Biochemist: The target is a TIGR04076 family protein from the TACK group.

Target sequence: MTSNINNVKKFKIIIEAIEIRGKCPVYNVGDKITIIMPELVLTETNKVCIHAFIAMQTFIQALARGFSARTLGIGDRDNEGYVQCPDPGPPYTKGGTVIFRIKRIPLEKSEKSILKGA

Starting minibinder: SERAIIRRVKRAVRREVIYLKNNGYSQPSLVKQIVFPLITKLVMQYADEDEDTIYSIEDMERMIRRLQGFAKRVMNREFGFNLKIPDDEIDDDD

Structural biologist: Every structure and every effect on binding here comes from computation, not measurement.

Biochemist: The first mutant is Q33Y/E61N. Binder Q33 lies against target Q84 and hydrogen-bonds to its backbone. Binder E61 contacts target F67 and T71, hydrogen-bonding to T71 and the S68 backbone. What happens?

Structural biologist: Predicted binding is far weaker, and the starting design remains the template. The mutant cannot be placed reliably on the target, so there are no new contacts to read. Disrupting either set of hydrogen bonds could be responsible.

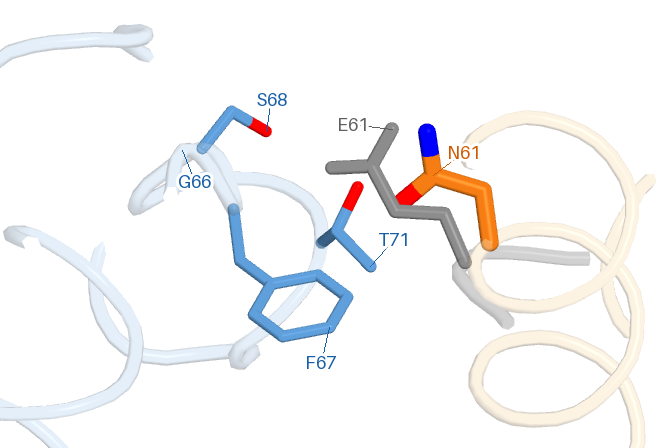
E61N, overlaid on the starting pose near target F67, S68 and T71, with the old side chain gray, the new one orange and target residues blue. The close-ups each come from a single predicted structure, whose polar contacts are dashed; only those that persist from model to model count as bonds in the text.

Biochemist: What about S29A/Q33Y? S29, in the binder's second helix, only grazes target Q84, while Q33 bonds to that residue's backbone.

Structural biologist: The modelled interaction gets stronger, and this becomes the template. A29 makes no lasting contact, and Y33 rests on target V83. Nonpolar contact or alanine's preference for helices may help. Since tyrosine is tolerated here, E61N looks the likelier cause of the previous loss.

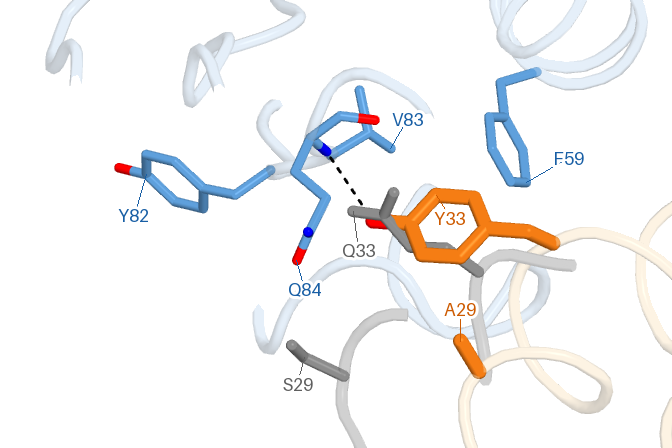
S29A/Q33Y with target F59, Y82, V83 and Q84.

Biochemist: Next is Q27D/P37A. Q27 is in a binder loop, clear of the target, and P37 sits in the second helix against target F59.

Structural biologist: Predicted binding strengthens again, so both mutations carry forward. A37 still meets F59, and D27 has no stable partner. Binder L30, F36 and M44 pick up target P86, G73 and R65, respectively, though binder E61 loses its bond to T71. Removing proline may let the helix settle better, but the two effects cannot be separated.

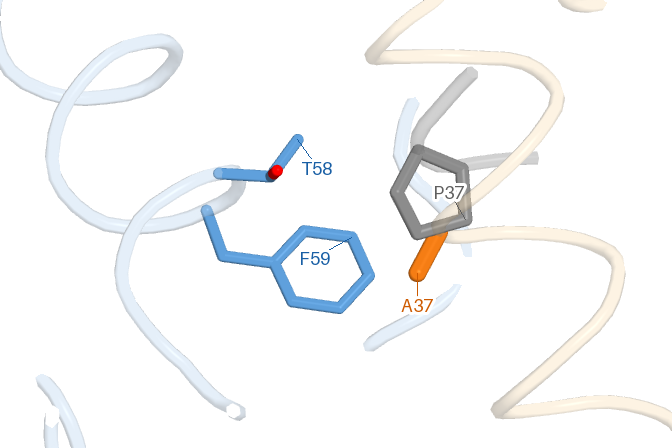
P37A beside target T58 and F59.

Biochemist: And Y33Q alone? In this template, Y33 touches target F59, V83 and Q84 and bonds to the Q84 backbone.

Structural biologist: The reversion strengthens the modelled interaction and joins the template. Q33 keeps F59, V83 and the backbone bond, while binder L30 gains target Q84 and binder I57 loses target R65. The ring is evidently dispensable, and a slimmer side chain may leave L30 more room.

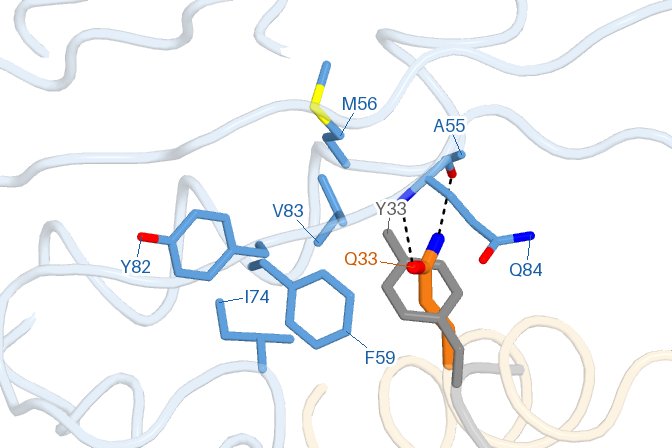
Y33Q among target residues including F59, V83 and Q84.

Biochemist: Take L30M/Q33K/K41E. L30 lies against target Q84 and P86, Q33 holds the Q84 backbone, and K41 just brushes target T58.

Structural biologist: Predicted binding is much weaker, so the template stays. E41 hydrogen-bonds to T58, but M30 and K33 both disengage, and binder Q68 loses a bond to the target L72 backbone. Releasing the region around Q84 probably outweighs the new bond.

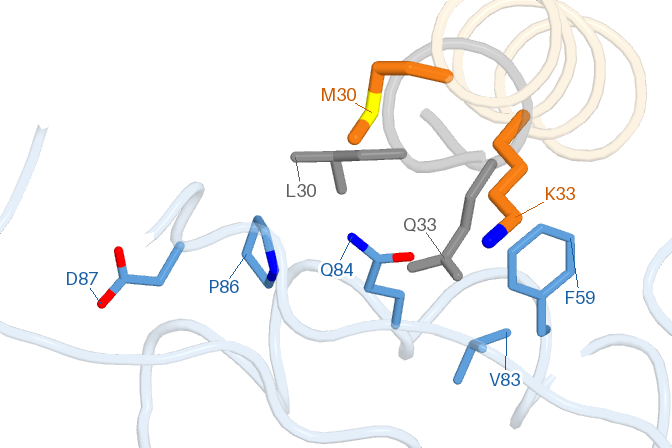
L30M/Q33K with target F59, V83, Q84 and P86.

Biochemist: How does L30M/F36L/E61D fare? L30 covers target Q84 and P86, F36 rests on target G73, and E61, in the third helix, bonds to target S68 and T71.

Structural biologist: The modelled interaction gets far weaker, and none of these is kept. M30 and L36 preserve their contacts. D61 still bonds to T71 but loses F67 and the S68 backbone. I suspect aspartate, a carbon shorter, lacks the reach, though it is not tested alone.

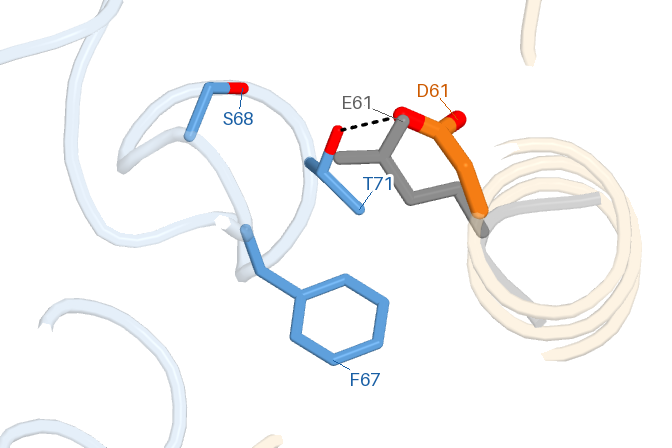
E61D beside target F67, S68 and T71.

Biochemist: Then D48E/I64E. D48 forms a salt bridge with target R65, and I64 nestles against target F67 and T71.

Structural biologist: There is a large drop in predicted binding, so the pair is discarded. E48 maintains the salt bridge, whereas E64 touches T71 but leaves F67. Putting a charge where a hydrophobic side chain covered an aromatic ring is the likely cost.

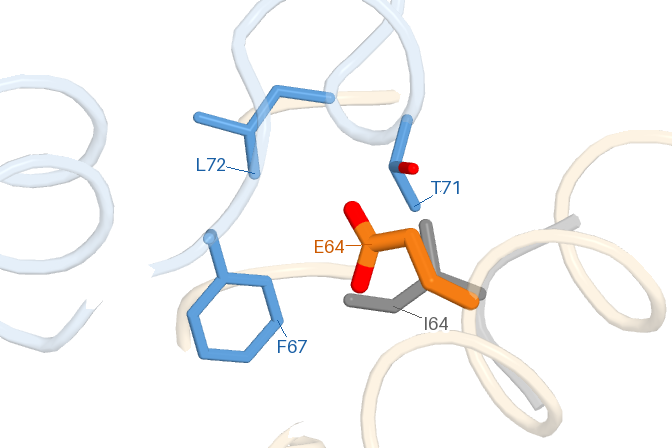
I64E with target F67, T71 and L72.

Biochemist: What of A37F/K41T/M44V, all along the second helix? A37 meets target F59, K41 skims target T58, and M44 spans target A62, R65 and F67.

Structural biologist: Predicted binding is far weaker, leaving the template unchanged. F37 spreads along the target from A55 to F59, and T41 bonds to T58. However, V44 reaches only F67, and binder Q33 loses F59. The ring may shift the helix, or valine may be too short to replace methionine.

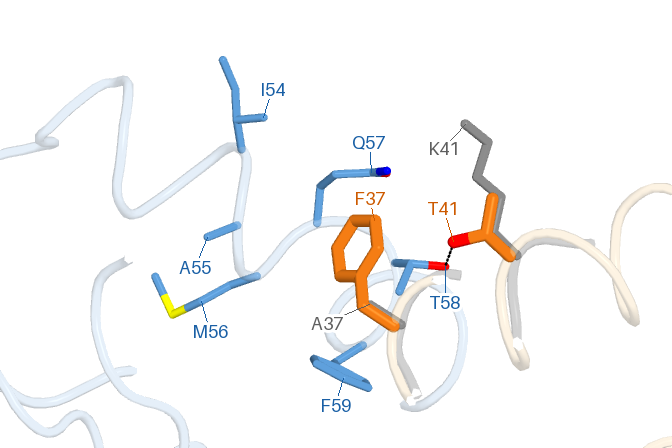
A37F/K41T along target I54 through F59.

Biochemist: N23K/G24W changes the end of the binder's first helix and the following loop. Neither original residue has a persistent target contact.

Structural biologist: The modelled interaction is about the same, and the template stands. Neither K23 nor W24 engages the target, which probably explains why even a large added ring makes little difference.

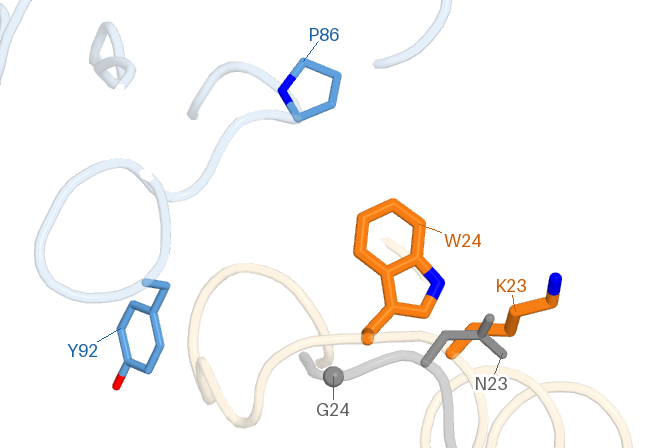
N23K/G24W with target P86 and Y92.

Biochemist: And F36Y/A37K, where F36 lies on target G73 and A37 on target F59?

Structural biologist: Predicted binding is essentially unchanged, so neither is adopted. Y36 stays on G73. K37 contacts target A55, T58 and F59 and hydrogen-bonds to the I54 backbone. Position 37 can therefore accommodate a long, flexible side chain, although the added contacts bring this mutant no net gain.

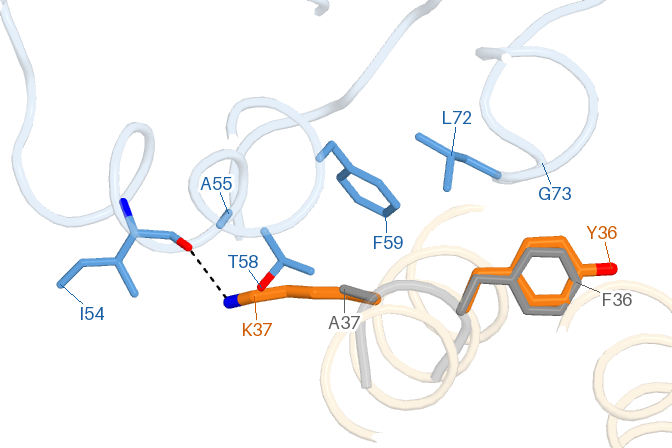
F36Y/A37K with target I54, A55, T58, F59 and G73.

Biochemist: D27N removes a charge from a loop residue that now only grazes target Q84. Does that matter?

Structural biologist: The modelled interaction holds level, and the template keeps D27. N27 grazes Q84 in the same way, while binder L30 adds target P88. The charge seems unimportant in this background, which hints that P37A contributed more to the earlier gain.

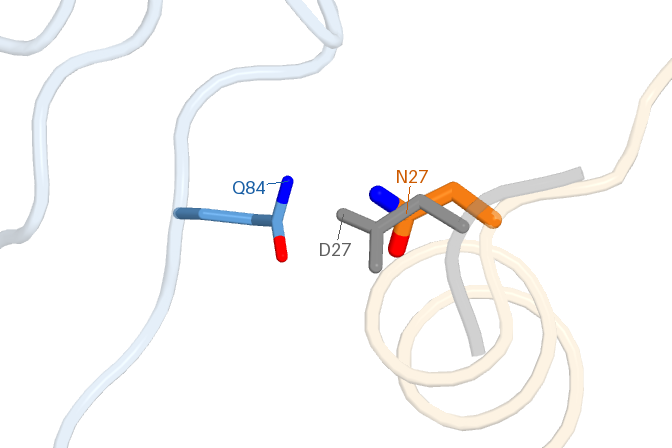
D27N near target Q84.

Biochemist: Consider L30N/Q33Y. L30 sits against target Q84 and P86, while Q33 contacts target F59 and V83 and bonds to the Q84 backbone.

Structural biologist: Predicted binding becomes much weaker, and the mutant is set aside. Y33 retains the bond and adds contact with target I74, but N30 loses P86 and hardly reaches Q84. Binder I64 also leaves target T71. Tyrosine already compared poorly with glutamine, and the small, polar asparagine probably adds to the cost.

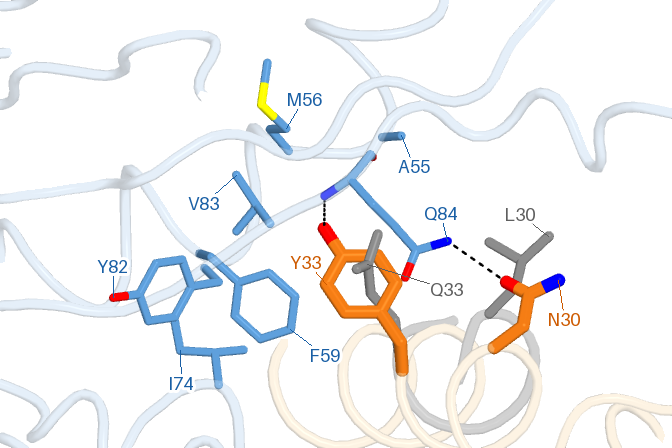
L30N/Q33Y with target F59, I74, V83 and Q84.

Biochemist: What does Q33I/A37S do? Both original residues touch target F59, and Q33 also has V83 and the Q84 backbone bond.

Structural biologist: It makes the modelled interaction far weaker, so we keep the template. I33 and S37 still meet F59, but V83 and the bond are lost, and binder L30 slips off Q84. Isoleucine's side chain cannot hydrogen-bond, and serine is less favorable in a helix than alanine. Both may contribute.

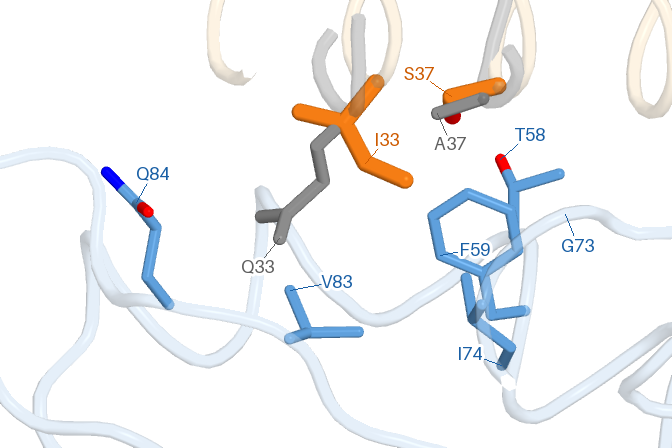
Q33I/A37S with target T58, F59, V83 and Q84.

Biochemist: Next, L30Q/F36L replaces the leucine against target Q84 and P86 and the ring on target G73.

Structural biologist: Predicted binding stays about where it was, and so does the template. L36 keeps G73, while Q30 trades leucine's packing for a hydrogen bond to the target P86 backbone. That bond may compensate in a way the shorter asparagine did not. Position 36 apparently needs no aromatic ring.

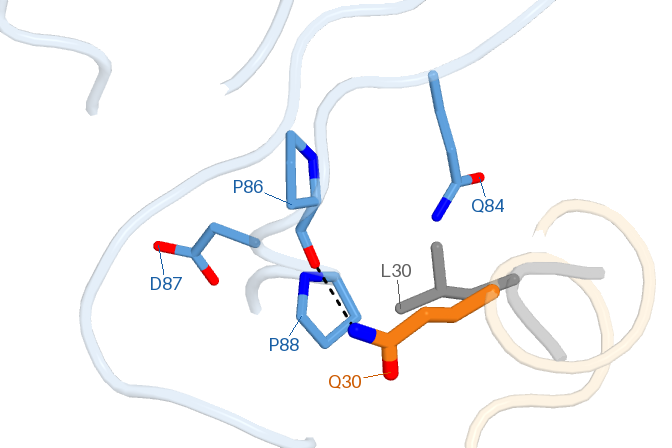
L30Q beside target Q84, P86, D87 and P88.

Biochemist: How about M44A/I57Y? M44 reaches target A62, R65 and F67, and I57, in the third helix, also leans on F67.

Structural biologist: The modelled interaction weakens sharply, and neither mutation is retained. Y57 contacts R65 and F67 and bonds to the R65 backbone. A44 keeps only a faint touch on R65, and binder E61 loses its bond to target S68. As with valine, shortening residue 44 may leave a gap, though tyrosine's bulk could also disturb the fit.

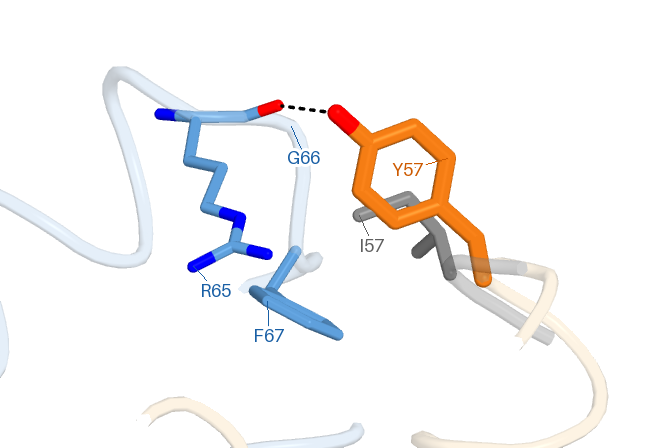
I57Y with target R65, G66 and F67.

Biochemist: Now F36D/Q68R/P86D. F36 rests on target G73, Q68 bonds to the backbone of target T71 and L72, and the binder's own P86 is in a loop off the interface.

Structural biologist: Predicted binding is stronger, making this the new template. R68 keeps the T71 bond and lies along L72 and G73, while D36 contacts target F59. Binder D86 finds no partner, but binder D27 gains target P88 and Y92, and L30 also gains P88. Arginine's long chain may take over the surface that phenylalanine vacates, although no mutant isolates its contribution.

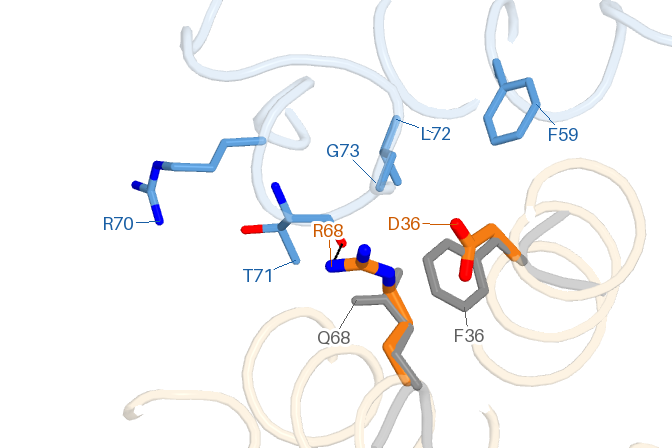
F36D/Q68R with target F59, T71, L72 and G73.

Biochemist: What happens with S26K/E61Y? S26, in a binder loop, touches target Y92. E61 lies against target F67 and bonds to S68 and T71.

Structural biologist: Predicted binding is far weaker, and the template is unchanged. No dependable pose emerges, so contacts cannot explain the result. A tyrosine is unlikely to reproduce glutamate's hydrogen bonds, which would fit the other replacements at 61, but S26K may share the blame.

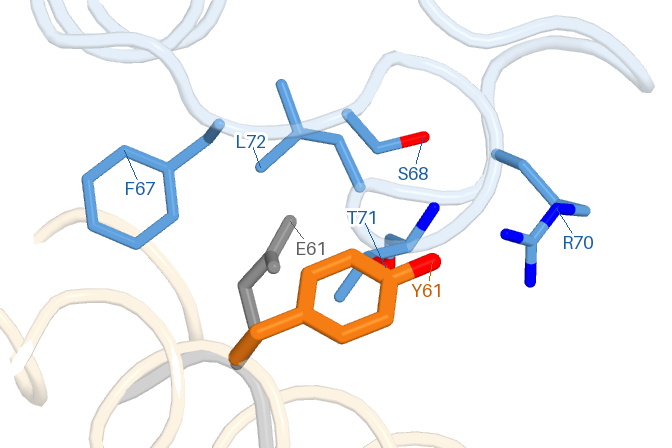
E61Y, overlaid on the template's pose near target F67, S68, R70 and T71.

Biochemist: And D48Q/R68V? D48 pairs with target R65, while R68 bonds to the target T71 backbone and covers L72 and G73.

Structural biologist: The modelled interaction gets weaker, so this pair is left out. Q48 loses the salt bridge, and V68 makes only glancing contact with T71. The binder's R65 also comes close to target R70, bringing positive charges together. Any of these could account for the decline.

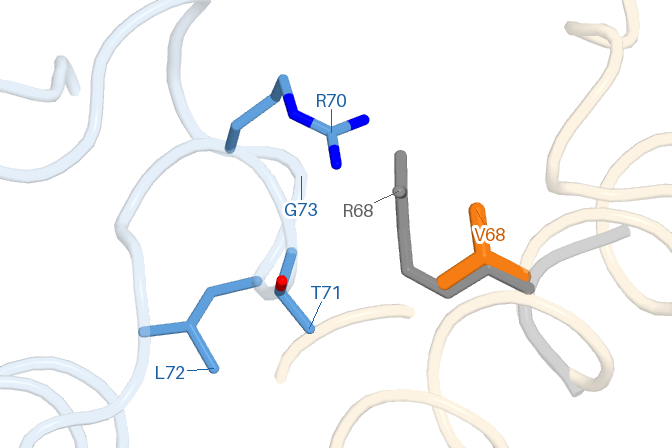
R68V with target R70, T71, L72 and G73.

Biochemist: Which design comes out best overall?

Structural biologist: The one carrying Q27D/S29A/F36D/P37A/Q68R/P86D, with glutamine restored at 33. Its predicted binding is far stronger than the starting design's, and its interface is modelled with confidence.

Final sequence: SERAIIRRVKRAVRREVIYLKNNGYSDPALVKQIVDALITKLVMQYADEDEDTIYSIEDMERMIRRLRGFAKRVMNREFGFNLKIDDDEIDDDD

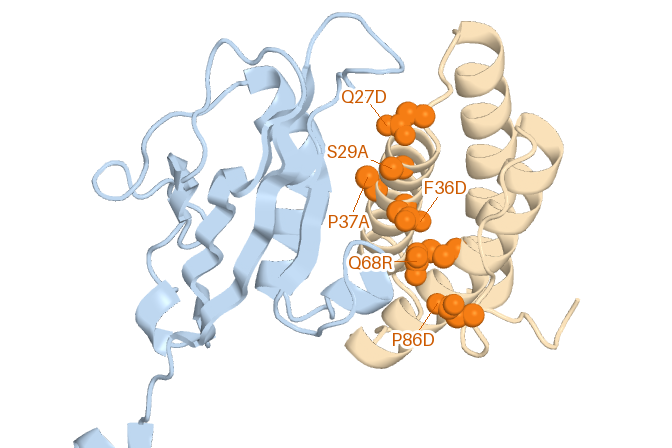
The final complex, with the target pale blue, the binder pale orange and side chains that differ from the start as orange spheres.

Biochemist: So what does this target want from a binder?

Structural biologist: The predictions favor hydrophobic cover for target F67, supplied by binder M44, I57, M60 and I64, with binder T40 against target T58 and L72. Around that core they favor polar side chains with enough reach: binder E61 for target S68 and T71, Q33 for the target Q84 backbone, and R68 along target T71 to G73. Binder D48 and D88 complement target R65 and R70, respectively, and binder K32 bonds to the target G73 backbone.

Near target Q84 and P86, leucine or glutamine suits binder position 30, with binder S26 and D27 extending the interface to target Y92. Alanine at 37 is sufficient against target F59, and position 36 tolerates varied side chains.

The predictions argue against replacing E61, shortening M44, putting a charge at 64, giving up the hydrogen bond at 33, or stripping the charges from 48 and 68. Most of those warnings rest on combined mutations, so the blame on any one residue is inferred. New contacts elsewhere did not rescue predicted binding in the mutants that lost these anchors.